A site that mixes exposed hydrophobic side chains with charges of both signs poses a double problem: a binder must cover the greasy surface without stranding a charge away from water. Here the site belonged to a DUF4262 domain-containing protein from Actinomycetes, and the binder was an antibody Fv. All structures and binding outcomes were computed, not measured.

Target: MTEVIAYALRVLESSRICRCVICHDYGDRDEYDAGDQGVIGNVKEFGSSVTGVAADEKGPGWSYTIGRWHSRGEPELAMFGLDLRVMQSCLNILGERDGLADGQSHDDVVKGYPLRLRTVEPAWFRAFFGQAMWFYRQPPIPVLQVVWPDREGAFPWDTGSLAQPHLWRAPADHVPGVWTQDV

Starting Fv: VH: QVQLVESGPEMRKPGESLKISCKTSGYSLGDIWIAWVRQLPGKGLQWMGIISLSSSKTRYHPSVQGHVTMSTDSSLTTAYLQWSSLKASDTGIYYCARDNPEIPPGQVFSSWGQGTLVTVSS VL: DIQLTQSPDSLAVSLGERATINCKSSQSLPVLNNKLYALAWYQHKSGQPPKLLFFWAPLRFSGVSDRFSGSGSGTDFTLTIDNLQAEDVALYYCQHGSKKLSNFGQGTKLEIK

In silico complex, binder last:
Amino acid sequence: MTEVIAYALRVLESSRICRCVICHDYGDRDEYDAGDQGVIGNVKEFGSSVTGVAADEKGPGWSYTIGRWHSRGEPELAMFGLDLRVMQSCLNILGERDGLADGQSHDDVVKGYPLRLRTVEPAWFRAFFGQAMWFYRQPPIPVLQVVWPDREGAFPWDTGSLAQPHLWRAPADHVPGVWTQDV
Amino acid sequence: QVQLVESGPEMRKPGESLKISCKTSGYSLGDIWIAWVRQLPGKGLQWMGIISLSSSKTRYHPSVQGHVTMSTDSSLTTAYLQWSSLKASDTGIYYCARDNPEIPPGQVFSSWGQGTLVTVSS
Amino acid sequence: DIQLTQSPDSLAVSLGERATINCKSSQSLPVLNNKLYALAWYQHKSGQPPKLLFFWAPLRFSGVSDRFSGSGSGTDFTLTIDNLQAEDVALYYCQHGSKKLSNFGQGTKLEIK
């Protein structure tokens, strides 16, 4: 085993250590707002919380889990560009599963509508996952994007569609658009 | 976010042709699928079919297949519903509606045109 | 082809009371682990286009009053309107759509008693 491989294995083992606001006292627990307390409460009671960012005039919404890494050592899940309750429903079903990994297809969450998992490049976390970054304090935390097909069953890596962001690509490789505008 | 504006009321005699339109405007990140839904006198809402603005792929309800034609324009912003030979029984209100791309996997209509009254009488 | 049958065809309910409209499909419409179903509800007032109320059976569309609720499973679905208001007078339709086809129920007329 090369030194690079042995180092990588130690980093992966170390990255499973959770340093979130539940596991560690960062000295600011008296500063939490109601939203922060809600996320913490949900993670303690249910093992995870689902955060939604509503669509507005600038773009569609997204939703992501917080707490799967803390509770079960599993990647967080993120979903983009659908109705918030549709996405929350999908994330709740997927969130009960273990062993989620890049490249998987989940055909039984939404009947007739396969969902594919793709690793999110960590450079996107500041753009989309601010509350997860606040909760975990010490990135990177693994995140999988739940990618959905168009009406014809094609995925964005085949069509180039920006109906959802391509977060498996680094920001420098992403086509500028509604998901990546600096407005 | 996508607005639908239909063409104005139409009056025709049986056997005449007619083409009505549904113009889309506003922002969409993906393909737009437009359904046509009619309400005939004394009847409820009836789905007639759906068309992709980008690919022109269509699906017709069996009850109107062969009687109507759905099409799009070259700018990919307008859906059309067309009769080559109208019947008096075609009299009714014709709505266009967008299949909400945020609510898969089937058709759910959250955006509607204002409706086009088509009157076919001798 | 999915057939949807609503009941009753017409309903008169007093202001402030509960109205209940039923929709039965010719086959089950599951969309998510038999918990959510591919059924939508619409309100259609005279002179206006239809308005989406619910999708996937119980999921309320944005801007719909919490006096409305959707429920049901399998083949039997219900739209309930609590504390009925005069503005709720309308035709109500259930609807199912796949990628290829869609059908509406025949409609239910809701009136004030």

Numbering is sequential along each chain. Binder residues are marked VH or VL, and unmarked residues are the target's. Each mutant was built from and compared with the template, the best design so far.

## Mutant 1

Scoring phenylalanine in place of VL Leu32, with histidine in place of VL Phe55, suggested far poorer predicted binding. The leucine had nestled among Ser89, Ile93, Val109 and Val110, while VL Phe55 lay against Asp83 and Val86. Crowding or added polarity may have hurt, but no reliable pose emerged to show which.

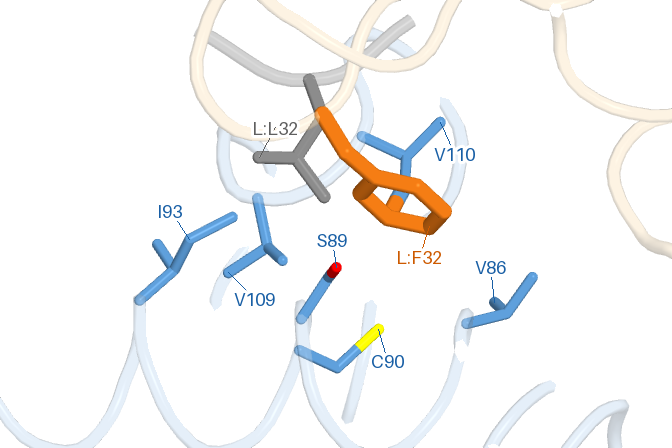
Phenylalanine (new, orange) in place of VL Leu32 (old, gray), near the target's Ser89, Ile93 and Val110 (blue). The close-ups each come from a single predicted structure, whose polar contacts are dashed; only those that persist from model to model count as bonds in the text.

## Mutant 2

Checked in silico, tyrosine in place of VH Asp99 with glutamine in place of VL Leu36 looked like a large downgrade. The aspartate had formed a salt bridge with Arg151, whereas the leucine only grazed Ser89. Losing the charge was a plausible cause, though the new complex was too uncertain to interpret.

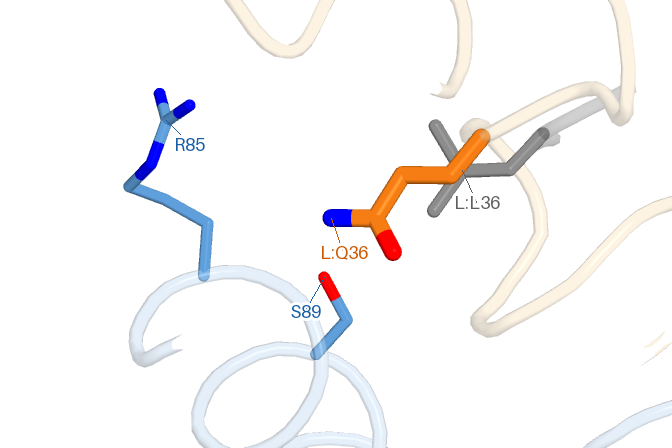
Glutamine in place of VL Leu36, overlaid on the template's pose near Arg85 and Ser89.

## Mutant 3

Taken together, threonine in place of VL Val31 and arginine in place of VL Phe55 appeared to disfavor modelled binding. The arginine traded aromatic packing for a salt bridge with Asp83, and the threonine lost valine's backbone hydrogen bond to Lys111. The whole pose shifted too, so neither replacement could be blamed alone.

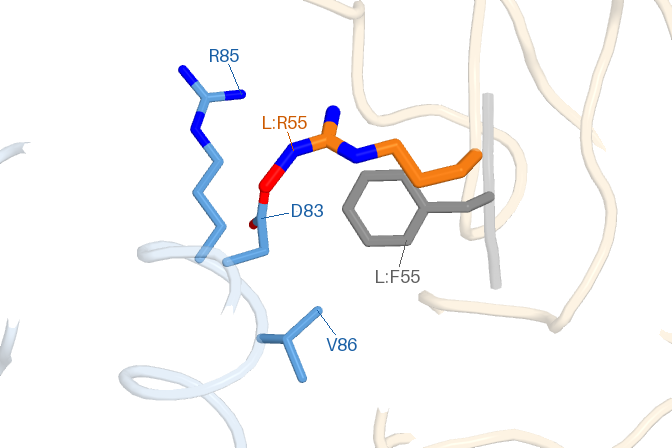
Arginine in place of VL Phe55, with Asp83, Arg85 and Val86.

## Mutant 4

With arginine in place of VH Glu102 and isoleucine in place of VL Leu32, predicted affinity stood below the template's. The arginine kept the backbone hydrogen bond with Asp83 and reached Pro60 and Gly81. The isoleucine, branched nearer its backbone, let go of Ile93 and Val109, and VL Val31 lost its bond to Lys111. These losses may have outweighed the gains.

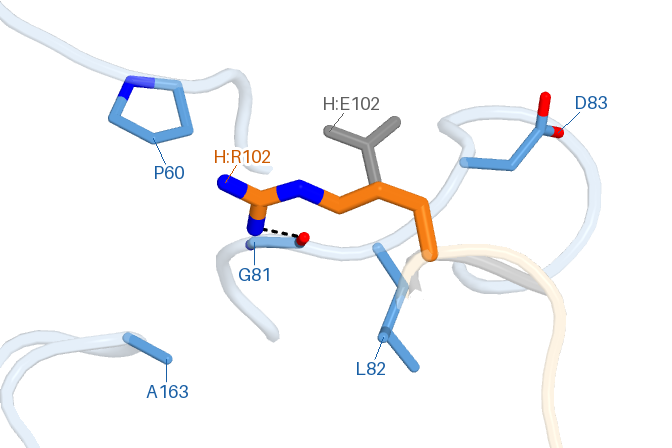
Arginine in place of VH Glu102, with Pro60, Gly81, Leu82 and Asp83.

## Mutant 5

Scoring leucine in place of VH Ile50, with isoleucine in place of VL Leu32, suggested much weaker predicted binding. VH Ile50 had only brushed Arg151, while VL Leu32 covered the patch around Ile93. Both replacements preserved size and hydrophobicity, hinting that shape mattered, but the model gave no dependable pose.

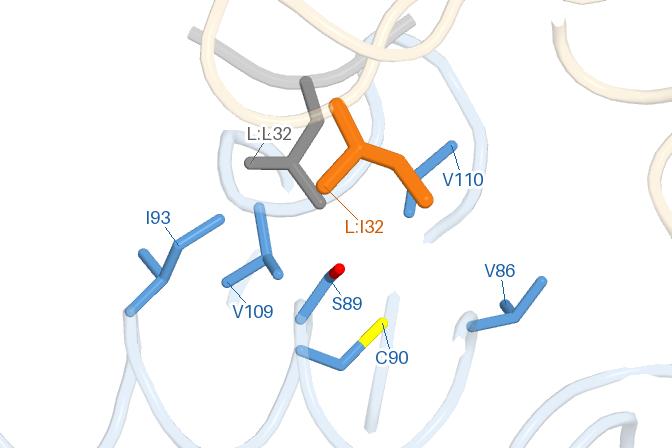
Isoleucine in place of VL Leu32, with Ser89, Ile93, Val109 and Val110.

## Mutant 6

In silico, threonine in place of VL Val31 with glutamine in place of VL Asn33 looked like a severe downgrade. The valine's backbone had bonded to Lys111, and the asparagine had skimmed Asp108 and Val109. The mutant could not be placed confidently, and those modest contacts did not explain so large a loss.

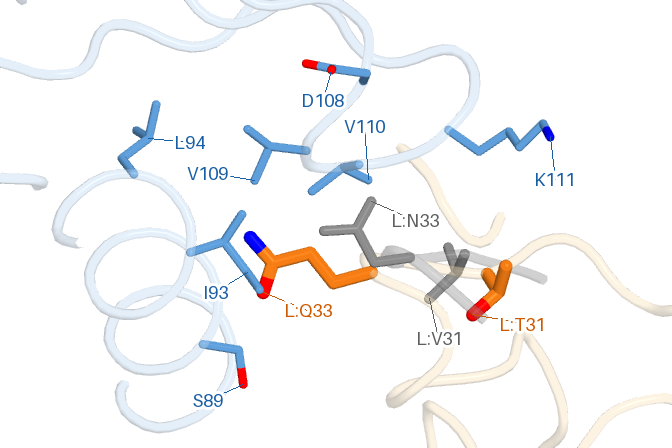
Threonine and glutamine in place of VL Val31 and VL Asn33, overlaid on the template's pose near Asp108, Val109 and Lys111.

## Mutant 7

As a pair, glutamate in place of VH Asp99 and proline in place of VL Val31 appeared to favor modelled binding. Glutamate kept the salt bridge with Arg151 and, being longer, also rested against it. Proline, which has no backbone NH, scarcely met Lys111, and the backbone hydrogen bond passed to VL Leu32, which left Ile93. Either replacement could have helped, and both entered the template.

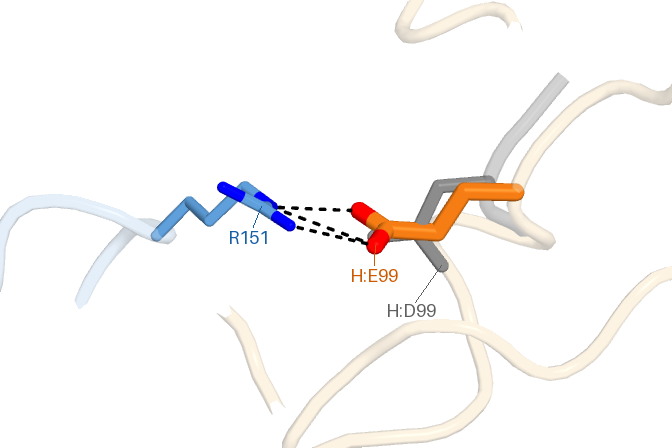
Glutamate in place of VH Asp99, beside Arg151.

## Mutant 8

With aspartate in place of both VH Glu99 and VL Asn33, predicted affinity fell below the new template's. The shorter VH acid still paired with Arg151 but lost its packing. VL Asn33 had touched Ile93 and hydrogen-bonded to the Val109 backbone; aspartate did neither, perhaps because it adds charge and lacks the amide donor. The bond from VL Leu32 to Lys111 also disappeared.

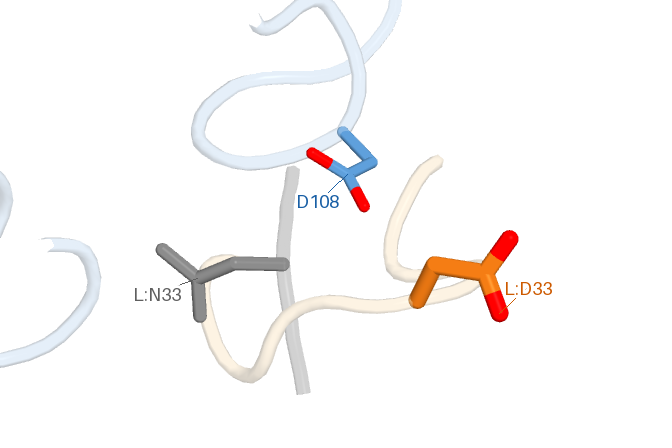
Aspartate in place of VL Asn33 near Asp108, with the template overlaid on the mutant's pose.

## Mutant 9

Scoring isoleucine in place of VH Leu29, with leucine in place of VH Glu99, suggested far poorer predicted binding. VH Leu29 had sat against Pro60, Ala163 and Val178, and the glutamate had paired with Arg151. No trustworthy pose resulted, but leucine could not have supplied that salt bridge.

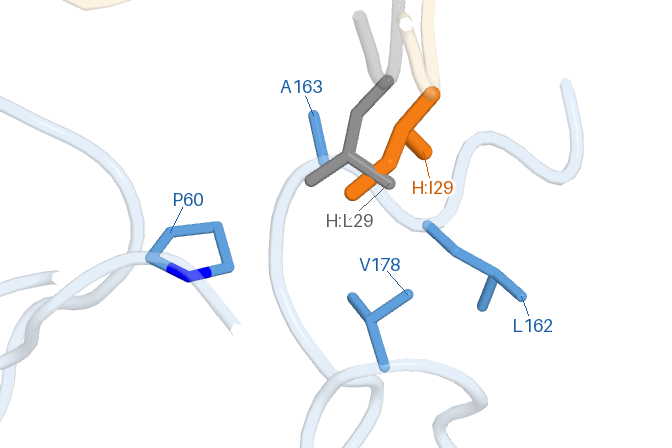
Isoleucine in place of VH Leu29, with Pro60, Ala163 and Val178.

## Mutant 10

Checked computationally, histidine in place of VH Glu99 with methionine in place of VL Trp56 looked like a major downgrade. The pair removed both the acid facing Arg151 and the broad ring covering Val86 and Val110. Either loss might have been responsible, and the new contacts remained uncertain.

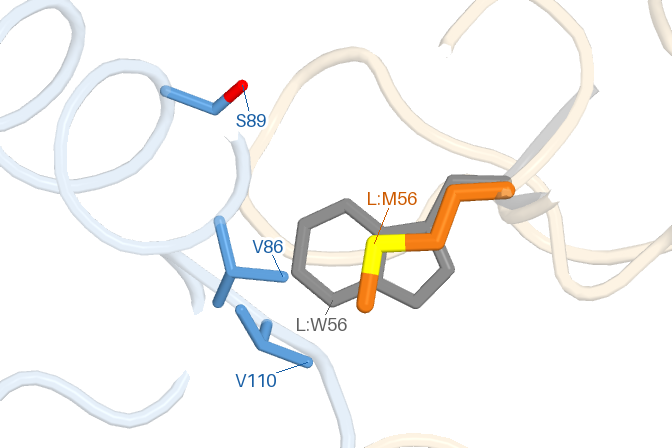
Methionine in place of VL Trp56, overlaid on the template's pose near Val86, Ser89 and Val110.

## Mutant 11

Together, isoleucine in place of VH Leu29 and aspartate in place of VL Asn33 appeared to weaken modelled binding. The isoleucine no longer reached Val178. The aspartate kept Ile93, but the hydrogen bonds to Val109 and, from VL Leu32, to Lys111 vanished again. Because a pose survived with this isoleucine, the missing acid became the likelier cause of mutant 9's larger drop.

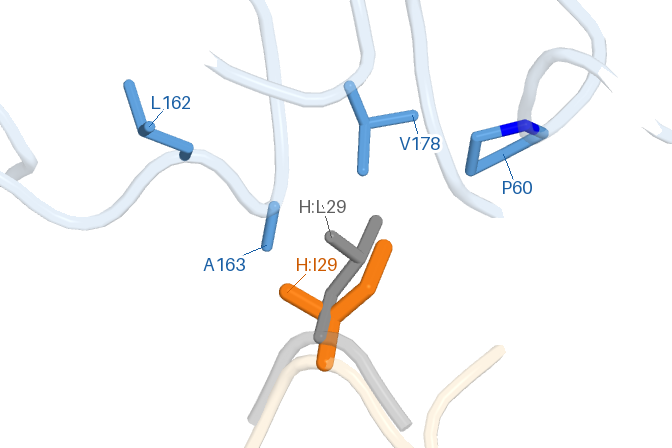
Isoleucine in place of VH Leu29, near Pro60, Leu162, Ala163 and Val178.

## Mutant 12

With glutamine in place of VL Phe55 and tryptophan in place of VL Leu59, predicted affinity stood far below the template's. The phenylalanine, a framework residue, had covered Asp83, Arg85 and Val86, and the leucine had leaned on Arg85. Without a credible pose, lost ring packing and excess bulk both remained possible explanations.

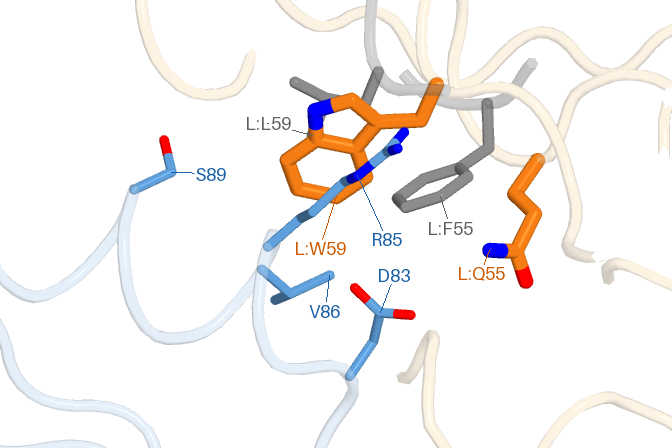
Glutamine and tryptophan in place of VL Phe55 and VL Leu59, with Asp83, Arg85 and Val86.

## Mutant 13

Scoring asparagine in place of VL Phe55, with histidine in place of VL Trp56, suggested much poorer predicted binding. Neither new residue held a steady contact, and the hydrogen bonds to Val109 and Lys111 were lost as well. Smaller, more polar side chains apparently could not cover the hydrophobic surface at Val86 and Val110.

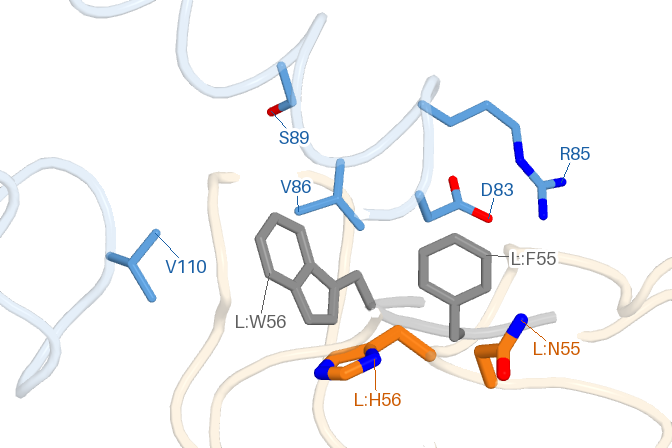
Asparagine and histidine in place of VL Phe55 and VL Trp56, with Asp83, Val86 and Val110.

## Mutant 14

Checked in silico, asparagine in place of VH Gln107 with glutamate in place of VL Pro30 looked like an upgrade. The proline had made no lasting contact, whereas glutamate lay against Lys111 and formed a salt bridge. The asparagine, like its predecessor, only grazed Arg151. The new charge pair therefore seemed the likelier contributor, despite contacts lost elsewhere with Asp83 and Arg151. Both replacements joined the template.

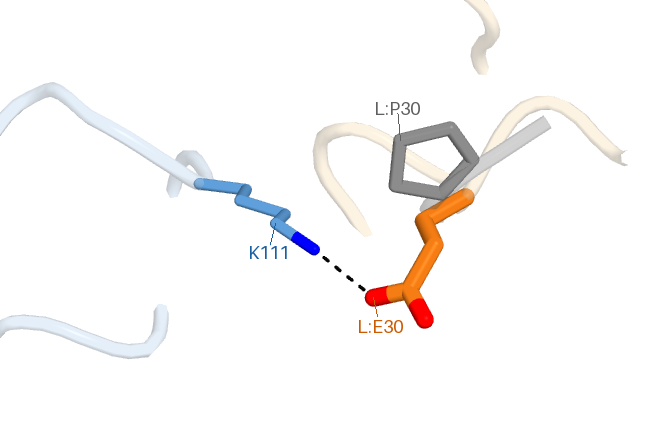
Glutamate in place of VL Pro30, beside Lys111.

## Mutant 15

Taken together, asparagine in place of VH Gly30 and tyrosine in place of VL Lys99 appeared neutral for predicted binding. The VH position stayed peripheral, near Ala163. Tyrosine lost lysine's packing against Arg151 but kept the hydrogen bond made through its own backbone, which may explain the tolerance. The template was retained.

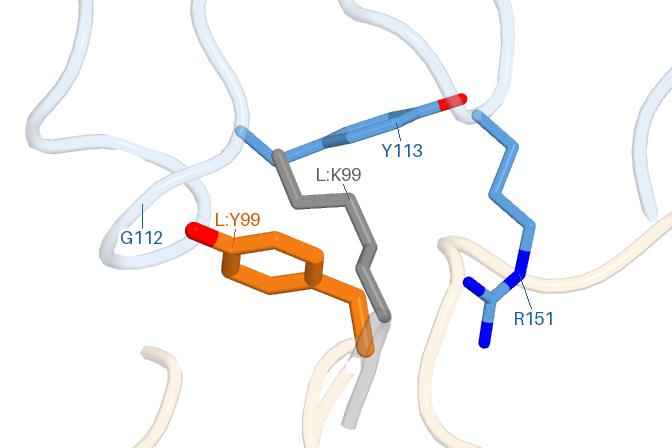
Tyrosine in place of VL Lys99, with Gly112, Tyr113 and Arg151.

## Mutant 16

With lysine in place of VH Leu29 and phenylalanine in place of VH Pro104, predicted affinity stood far below the template's. Phenylalanine kept proline's contacts with Leu82 and Tyr113 and spread to others, including Met79, Val110 and Trp148, while VL Trp56 lost Val110. Lysine retained Pro60 but gave up Ala163, Val178 and Trp179. A charge on that hydrophobic patch, or a ring intruding on its neighbors, may have outweighed the added packing.

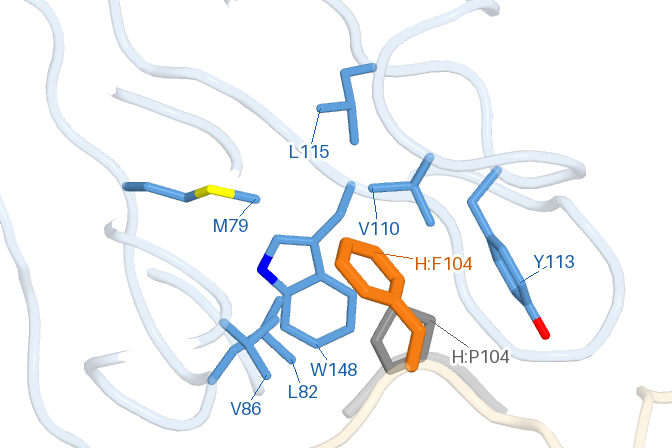
Phenylalanine in place of VH Pro104, with Met79, Leu82, Val110, Tyr113 and Trp148.

## The resulting design

The best design was mutant 14, predicted to bind far better than the starting Fv. It carried the new residues VH Glu99, VH Asn107, VL Glu30 and VL Pro31.

Final Fv: VH: QVQLVESGPEMRKPGESLKISCKTSGYSLGDIWIAWVRQLPGKGLQWMGIISLSSSKTRYHPSVQGHVTMSTDSSLTTAYLQWSSLKASDTGIYYCARENPEIPPGNVFSSWGQGTLVTVSS VL: DIQLTQSPDSLAVSLGERATINCKSSQSLEPLNNKLYALAWYQHKSGQPPKLLFFWAPLRFSGVSDRFSGSGSGTDFTLTIDNLQAEDVALYYCQHGSKKLSNFGQGTKLEIK

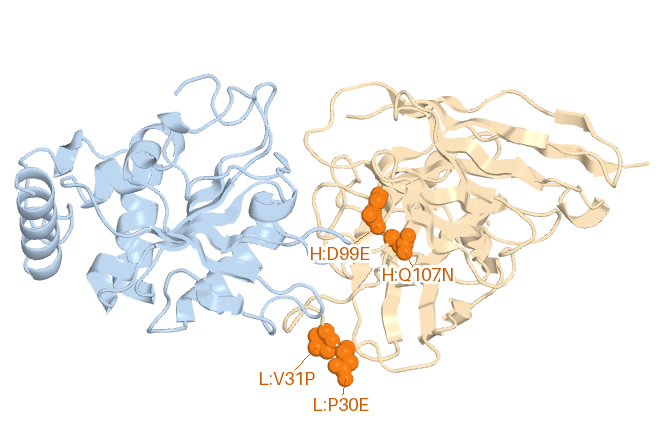
The final complex, with the target pale blue, the binder pale orange and the replaced side chains as orange spheres.

Since replacements always came in pairs, preferences at single positions remained inferences. The predictions favored matching the target's charges: an acid at VH 99, preferably glutamate, for Arg151, and glutamate at VL 30 for Lys111, alongside the unvaried VH Lys57 for Glu152. They favored leucine at VH 29 against Pro60 and Val178, and large hydrophobic aromatics at VL 55 and VL 56 over Asp83, Val86 and Val110. They also favored preserving the backbone hydrogen bonds from VH Glu102 to Asp83 and from VL Leu32 to Lys111, with a neutral asparagine at VL 33.

The changes to avoid, by the same predictions, were removing the VH 99 acid, trading the VL aromatics for smaller or more polar residues, putting charge at VH 29 or VL 33, and treating isoleucine as interchangeable with leucine.